# Editing a nanobody against a toxin

The target is a toxin, possibly a single domain of it: MIKFEFDENKSRSNLEKHGIDFHTAQGLWNDSDLIEIPANTSDEPRYLVVGLLNGKHWSGVITYRGTNIRIISVRRSRKAEVSLYESA

The starting binder is a nanobody (VHH) of 124 residues: QVQLVESVGGLVQPGDSLRLSCAASGPIGILLVMAWFRQVPGKEREFVSHILVGGDTKYADSVEGRFTISRDSAKRTVYLQMNTLAPEDTAAYYCAASRDGYDDTLRPENYDSWGQGTLVTVSS

The predicted pose of the binder on its target:
Amino acid sequence: MIKFEFDENKSRSNLEKHGIDFHTAQGLWNDSDLIEIPANTSDEPRYLVVGLLNGKHWSGVITYRGTNIRIISVRRSRKAEVSLYESA
Amino acid sequence: QVQLVESVGGLVQPGDSLRLSCAASGPIGILLVMAWFRQVPGKEREFVSHILVGGDTKYADSVEGRFTISRDSAKRTVYLQMNTLAPEDTAAYYCAASRDGYDDTLRPENYDSWGQGTLVTVSS
Repeated sequence: MIKFEFDENKSRSNLEKHGIDFHTAQGLWNDSDLIEIPANTSDEPRYLVVGLLNGKHWSGVITYRGTNIRIISVRRSRKAEVSLYESA
Repeated sequence: QVQLVESVGGLVQPGDSLRLSCAASGPIGILLVMAWFRQVPGKEREFVSHILVGGDTKYADSVEGRFTISRDSAKRTVYLQMNTLAPEDTAAYYCAASRDGYDDTLRPENYDSWGQGTLVTVSS
């Protein structure tokens, strides 16, 4: 079973701003076509994941803690991100 | 169904190096662990090395310092660089992967996908 971590305050803020909380966003990892793109960072490595959930494309910023997934933010995917997801 | 395909192994002499690769294909999503196991006939499969999705690695004591696990940037191909090979390294080498988090990476039953195995023979 995949284990997730996140800040509950950030999850609630994400729901208000982007229409999805981090509990719901965990469903992205049921998408077998989910892709991952490294992001440039100066400290802990971050990744952008792009996937399909409830008929919509979402992009999430995450880090890894062992095999645990820490969700930082989630928003609707931009067109370029959808194109990358579909070309993969 | 995730498919794992190992590179061809080989017959080498003591002290030689060999690099194995294993490519994952199919509806793979994100693999949380990729690992190498090996098996000598008549014995159980034994852990060699793993790499976690976050990049952390682990090695069996018998190979640490000689073997290096790595992966490509897409996290779909895992490699095992085997240096300073010795006759006791002779085995069938298996690639394994898991899409789930789990506590014990040493146990073969915690992996949901396996390659066909590739034979590495180090002459004595």

The site on the toxin includes its N-terminus (M1, I2 and K3), a strand and loop region from Y64 to I69, and a stretch carrying S32, L34 and E36. Residues are numbered sequentially along each chain, with no antibody numbering scheme.

In the starting nanobody's first binding loop, CDR1, G29 forms a backbone hydrogen bond with toxin S32, I30 rests on toxin L34, and L32 lies against toxin I2 and T67. In CDR2, L52 meets toxin G66 and T67, and V53 meets toxin Y64. Salt bridges join framework K75 to toxin E36 and CDR3's D103 to toxin K3.

All structures and binding effects here come from computed models of the complex, not from measurements. Each variant is built from the best design so far, called the parent, and compared with it. Edits always refer to the nanobody.

1. L32F, in CDR1, is predicted to weaken binding. The leucine sits against toxin I2 and T67, and with phenylalanine there the nanobody has no reliable placement. Both side chains are hydrophobic, so the likely problem is shape: a broad, rigid ring may not fit where a branched chain does. The starting design remains the parent.

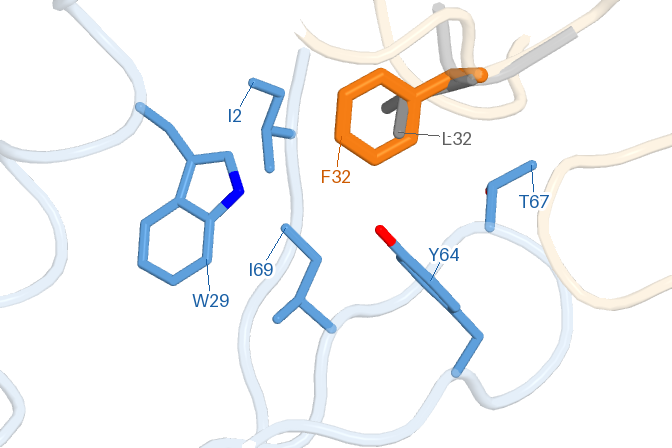
L32F is shown with toxin I2, W29, Y64, T67 and I69, with the old side chain in gray, the new one in orange and the toxin residues in blue. Dashes in these pictures mark polar contacts in a single prediction; some don't hold up in repeat predictions, and the text doesn't count them.

2. G101S, in CDR3, strengthens predicted binding. Glycine only grazes toxin M1, I2 and T67. Serine pairs backbone to backbone with toxin M1, fits against I2, K3 and T67, and hydrogen bonds to the backbones of K3 and T67. Its neighbors D100 and Y102 gain hydrogen bonds to toxin M1 and T67, respectively, and L32 reaches toxin I69, although L52 loses touch with toxin T67 and K75 with toxin Y47. A small polar side chain seems well suited to tying the toxin's N-terminus and nearby loop to CDR3. This variant becomes the parent.

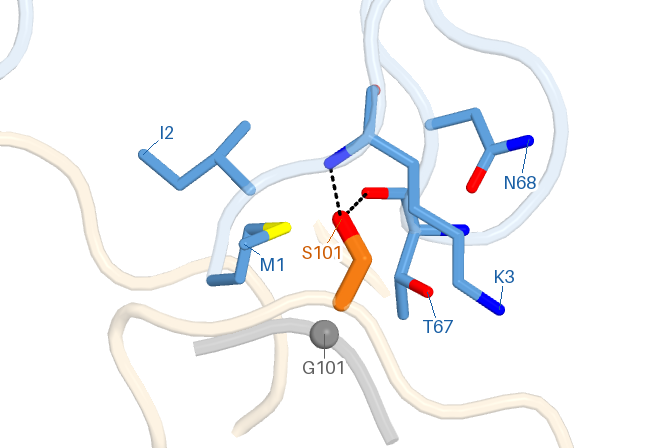
G101S is shown among toxin M1, I2, K3, T67 and N68.

3. Combining I28R in CDR1 with S101G in CDR3 weakens binding in the model. Arginine reaches toxin A88, whereas isoleucine only brushed toxin S32. Restoring glycine removes the serine's hydrogen bonds, and those of D100 and Y102 disappear too, along with the K75 salt bridge. New CDR2 contacts with toxin G66 and T67 apparently do not compensate. The reversal at 101 is a plausible cause given variant 2, though arginine may contribute. Neither edit is kept.

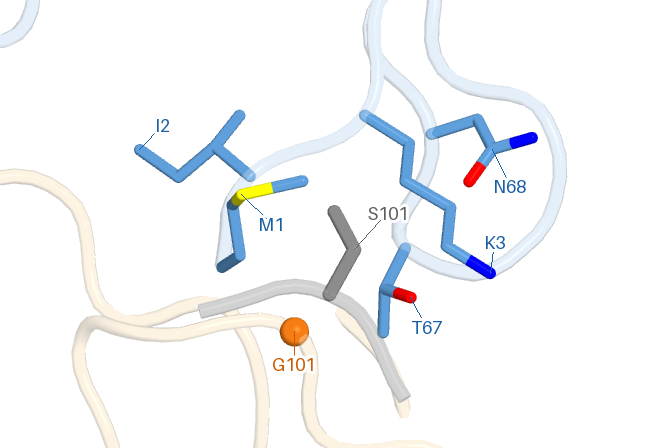
The S101G edit appears beside toxin M1, I2, K3, T67 and N68.

4. With G29W in CDR1 and D100G in CDR3, predicted binding is far weaker. In the parent, G29 bonds to the backbone of toxin S32 and D100 to that of toxin M1, but the variant yields no dependable complex. Tryptophan may crowd a close backbone approach, and glycine may loosen CDR3. The two effects cannot be separated here, and the parent stays.

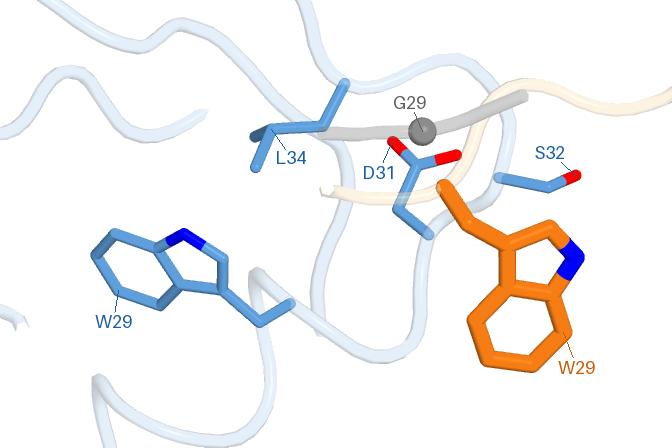
G29W is overlaid on the parent's pose, near toxin W29, D31, S32 and L34.

5. L32S and D100N together are expected to weaken binding greatly. The parent's L32 touches toxin I2, T67 and I69, a largely nonpolar patch that a small polar serine would probably cover poorly. Asparagine keeps roughly the shape of D100, next to toxin M1, but removes its charge. The modelled complex is too uncertain to show which change matters more, and both are dropped.

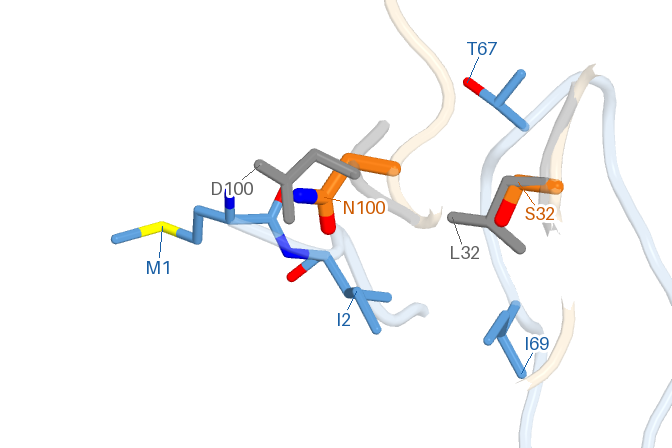
L32S and D100N are placed on the parent's pose, with toxin M1, I2, T67 and I69.

6. The adjacent CDR1 edits G29E and I30L sharply weaken modelled binding. In this parent, G29 bonds to toxin S32, while I30 lightly touches toxin W29, L34, E36 and Y64. Glutamate adds bulk and charge where there was no side chain, and leucine moves the branch point of its neighbor. Either could disturb the loop, but there is no trustworthy arrangement to inspect. The parent is unchanged.

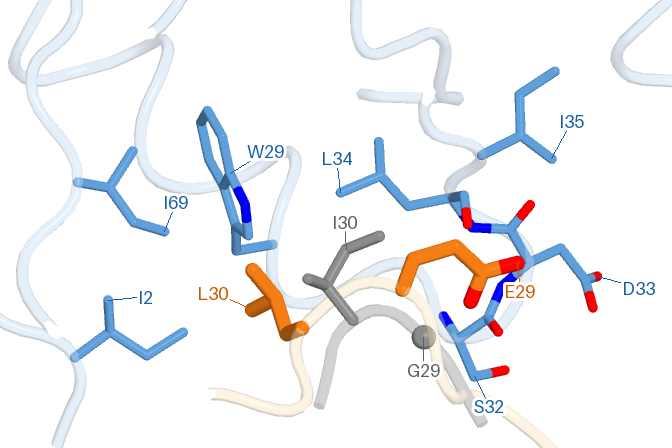
G29E and I30L are overlaid on the parent's pose, near toxin residues including W29, S32, D33 and L34.

7. P27L in CDR1 and D103I in CDR3 bring a large predicted weakening of binding. P27 only skims toxin S32, though its ring may help shape the loop. D103 forms the salt bridge with toxin K3, which uncharged isoleucine cannot make. Either loss could explain why the variant finds no convincing position on the toxin, and neither edit carries forward.

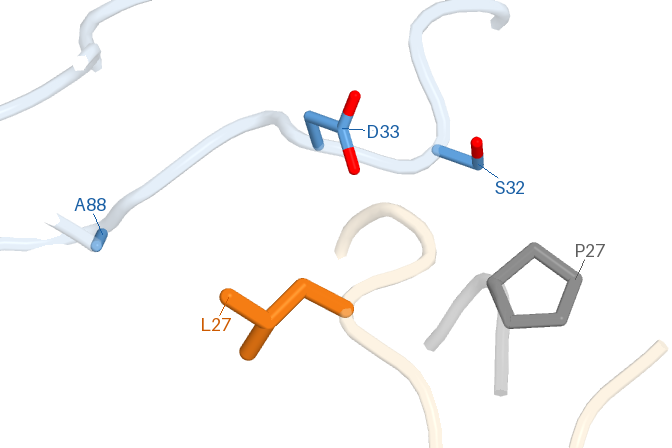
P27L is shown on the parent's pose, with toxin S32, D33 and A88.

8. Making D100Y and S101D in CDR3 leaves predicted binding much weaker. Both original residues hydrogen bond to toxin M1, and the contacts of their replacements cannot be assigned with confidence. Aspartate may be too large or too charged for the serine's snug spot, and tyrosine adds a bulky ring next door. The pair is set aside with the cause unresolved.

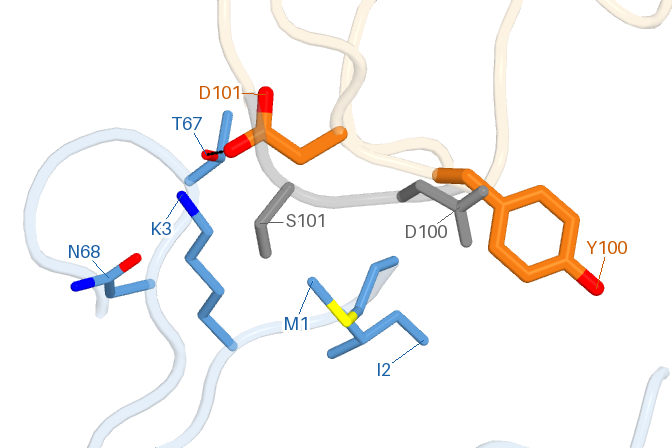
D100Y and S101D appear with toxin M1, I2, K3, T67 and N68.

9. I30S in CDR1, paired with V53I in CDR2, is computed to weaken binding severely. Serine removes hydrophobic surface near toxin L34, while isoleucine enlarges the side chain resting on toxin Y64. No reliable binding geometry emerges, so underfilling one spot and overfilling the other is only a possible explanation. The parent keeps I30 and V53.

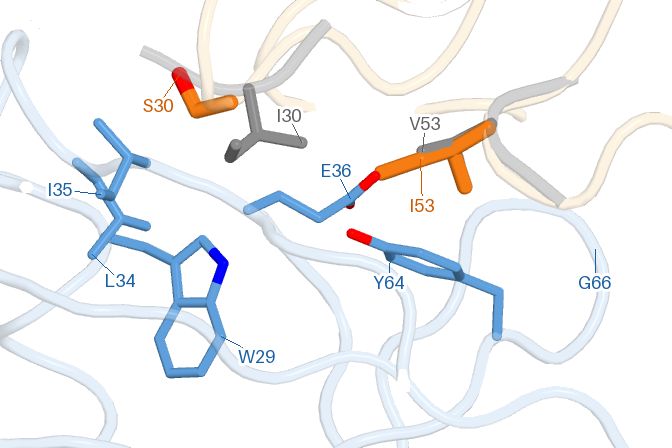
I30S and V53I are laid onto the parent's pose, near toxin W29, L34, I35, E36, Y64 and G66.

10. V53L alone weakens predicted binding by a wide margin. Valine sits against the ring of toxin Y64, whereas the leucine variant cannot be placed with any certainty. Leucine is longer and branches farther from the backbone, which suggests that this contact needs a compact side chain as well as a hydrophobic one. That reading also fits the isoleucine in variant 9. Valine stays.

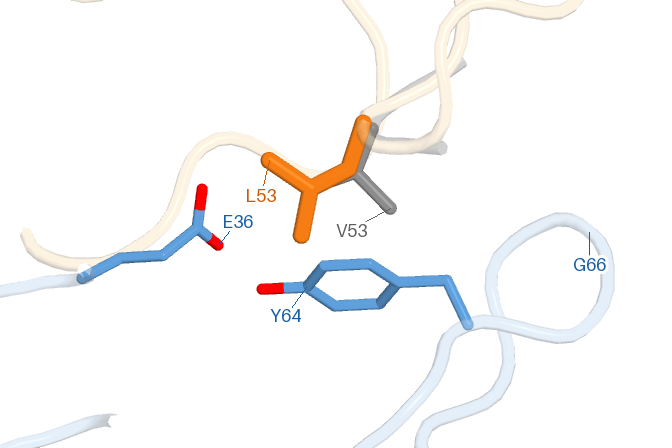
V53L is overlaid on the parent's pose beside toxin E36, Y64 and G66.

11. For G29T, the prediction is much weaker binding. The parent's backbone hydrogen bond to toxin S32 gives way to a poorly defined complex. This single edit shows that position 29 is sensitive by itself, consistent with the paired variants carrying tryptophan and glutamate. Glycine probably permits a close approach or a backbone bend that these larger residues resist, and it is retained.

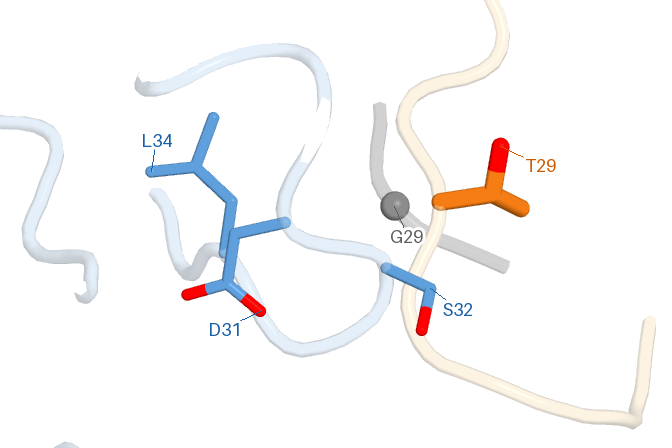
G29T is shown on the parent's pose, with toxin D31, S32 and L34.

12. L32R with S101G greatly weakens binding in the prediction. Arginine brings a charge to the patch around toxin I2 and I69, and glycine gives up the serine's hydroxyl between toxin K3 and T67. Earlier designs with G101 still had a defined interface and this one does not, which hints that arginine adds its own cost, although it is not tested alone. Both edits are discarded.

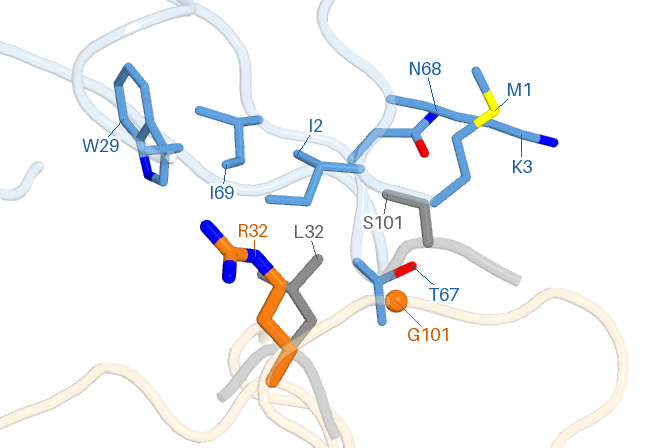
L32R and S101G are shown among toxin M1, I2, K3, W29, T67, N68 and I69.

13. D100M and Y102S, both in CDR3, are predicted to strengthen binding greatly. Methionine still lies against toxin M1 but gives up aspartate's hydrogen bond. Serine preserves the backbone hydrogen bond from position 102 to toxin T67, and nanobody V33 now touches T67 as well. A flexible nonpolar chain may suit the toxin's methionine, and removing the tyrosine ring may let the loops settle. These modest contact changes do not fully explain so large a gain, and neither edit can take sole credit. Both enter the new parent.

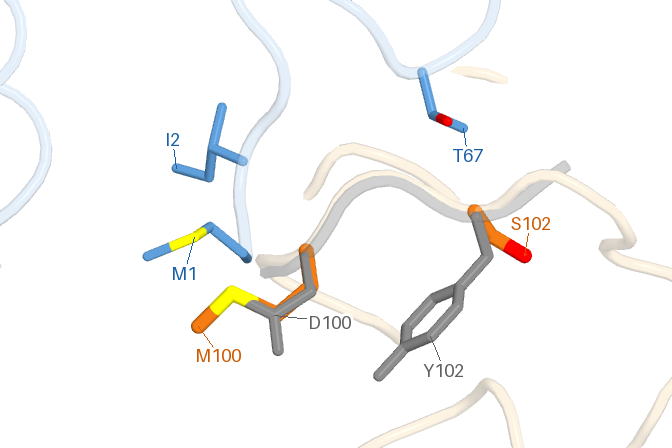
D100M and Y102S appear next to toxin M1, I2 and T67.

14. Adding D56E in CDR2 and S102V in CDR3 strengthens modelled binding. Position 56 makes no lasting contact with the toxin before or after. Valine at 102 keeps the bond to toxin T67 that tyrosine and serine also made through their backbones, and neighboring S101 gains a hydrogen bond to toxin N68. Valine's branching might steady the loop, but an indirect effect of E56 cannot be excluded. The pair is carried forward as the parent.

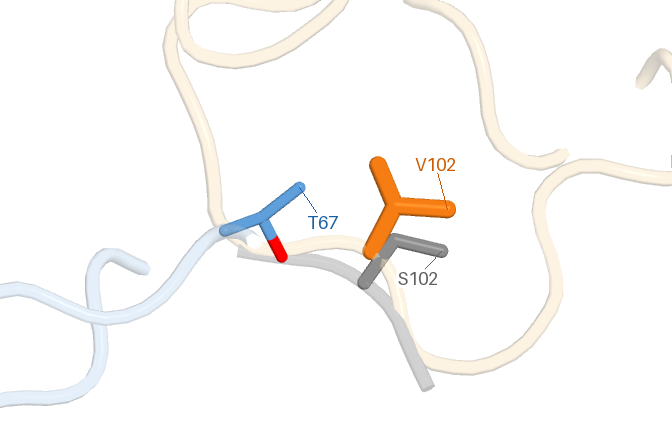
S102V is shown beside toxin T67.

15. I30F, in CDR1, weakens predicted binding. Isoleucine rests on toxin L34, and phenylalanine extends that contact to toxin I35 and E36. However, the backbone hydrogen bond between nanobody G29 and toxin S32 is lost. The ring may push the loop out of position, so that touching more of the toxin costs a more useful interaction. The parent retains isoleucine.

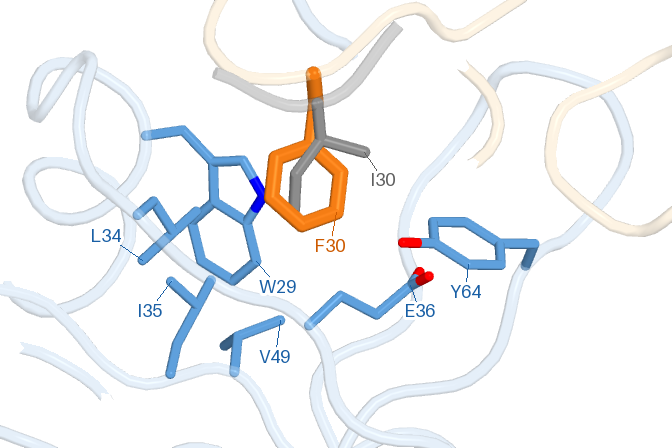
I30F is shown with toxin W29, L34, I35, E36, V49 and Y64.

16. P27S in CDR1 and S101I in CDR3 make expected binding far weaker. Proline has only a glancing contact with toxin S32, while S101 hydrogen bonds to toxin M1, K3, T67 and N68. Isoleucine is bulkier and has no hydroxyl, so it plausibly disrupts that network, though losing proline could also loosen CDR1. The variant's placement is too uncertain to tell, and neither edit is kept.

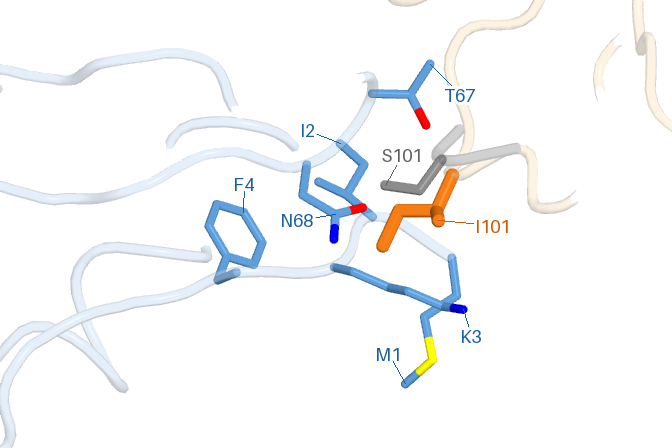
S101I is overlaid on the parent's pose, among toxin M1, I2, K3, F4, T67 and N68.

The best design is variant 14, which differs from the start by D56E, D100M, G101S and Y102V. Its interface is modelled with confidence, and it is predicted to bind far more strongly than the starting nanobody.

Its sequence is: QVQLVESVGGLVQPGDSLRLSCAASGPIGILLVMAWFRQVPGKEREFVSHILVGGETKYADSVEGRFTISRDSAKRTVYLQMNTLAPEDTAAYYCAASRMSVDDTLRPENYDSWGQGTLVTVSS

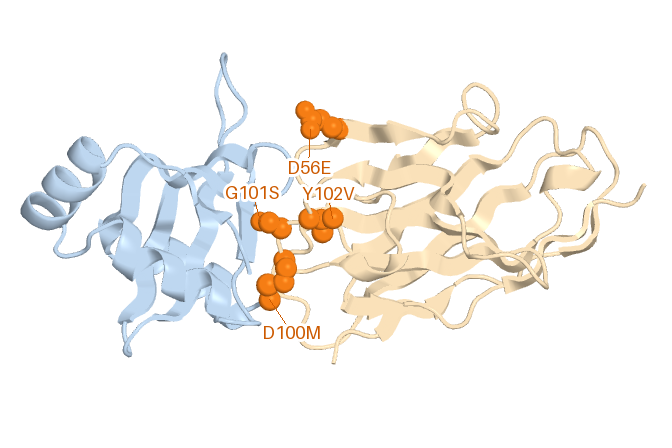
The whole final complex is shown with the toxin in pale blue, the nanobody in pale orange and the side chains that differ from the start as orange spheres.

Against this toxin, the predictions favor a CDR3 that bridges the N-terminus and the region around T67. A small hydrogen-bonding serine at nanobody position 101 is central. It does best flanked by methionine at 100, against toxin M1, and valine at 102, whose backbone bonds to toxin T67, although each of those arrived alongside another edit. The favored design also keeps the salt bridges from D103 to toxin K3 and from K75 to toxin E36, neither of which was tested in isolation.

In CDR1 and CDR2, the predictions favor the original close fit: glycine at 29 for the backbone bond to toxin S32, isoleucine at 30 on toxin L34, leucine at 32 on toxin I2, T67 and I69, and compact valine at 53 on toxin Y64, with V33 and L52 in support. They argue against adding a side chain at 29, an aromatic ring at 30 or 32, or extra length at 53. Less directly, the paired edits warn against polar or charged residues at 32 and bulky or acidic ones at 101.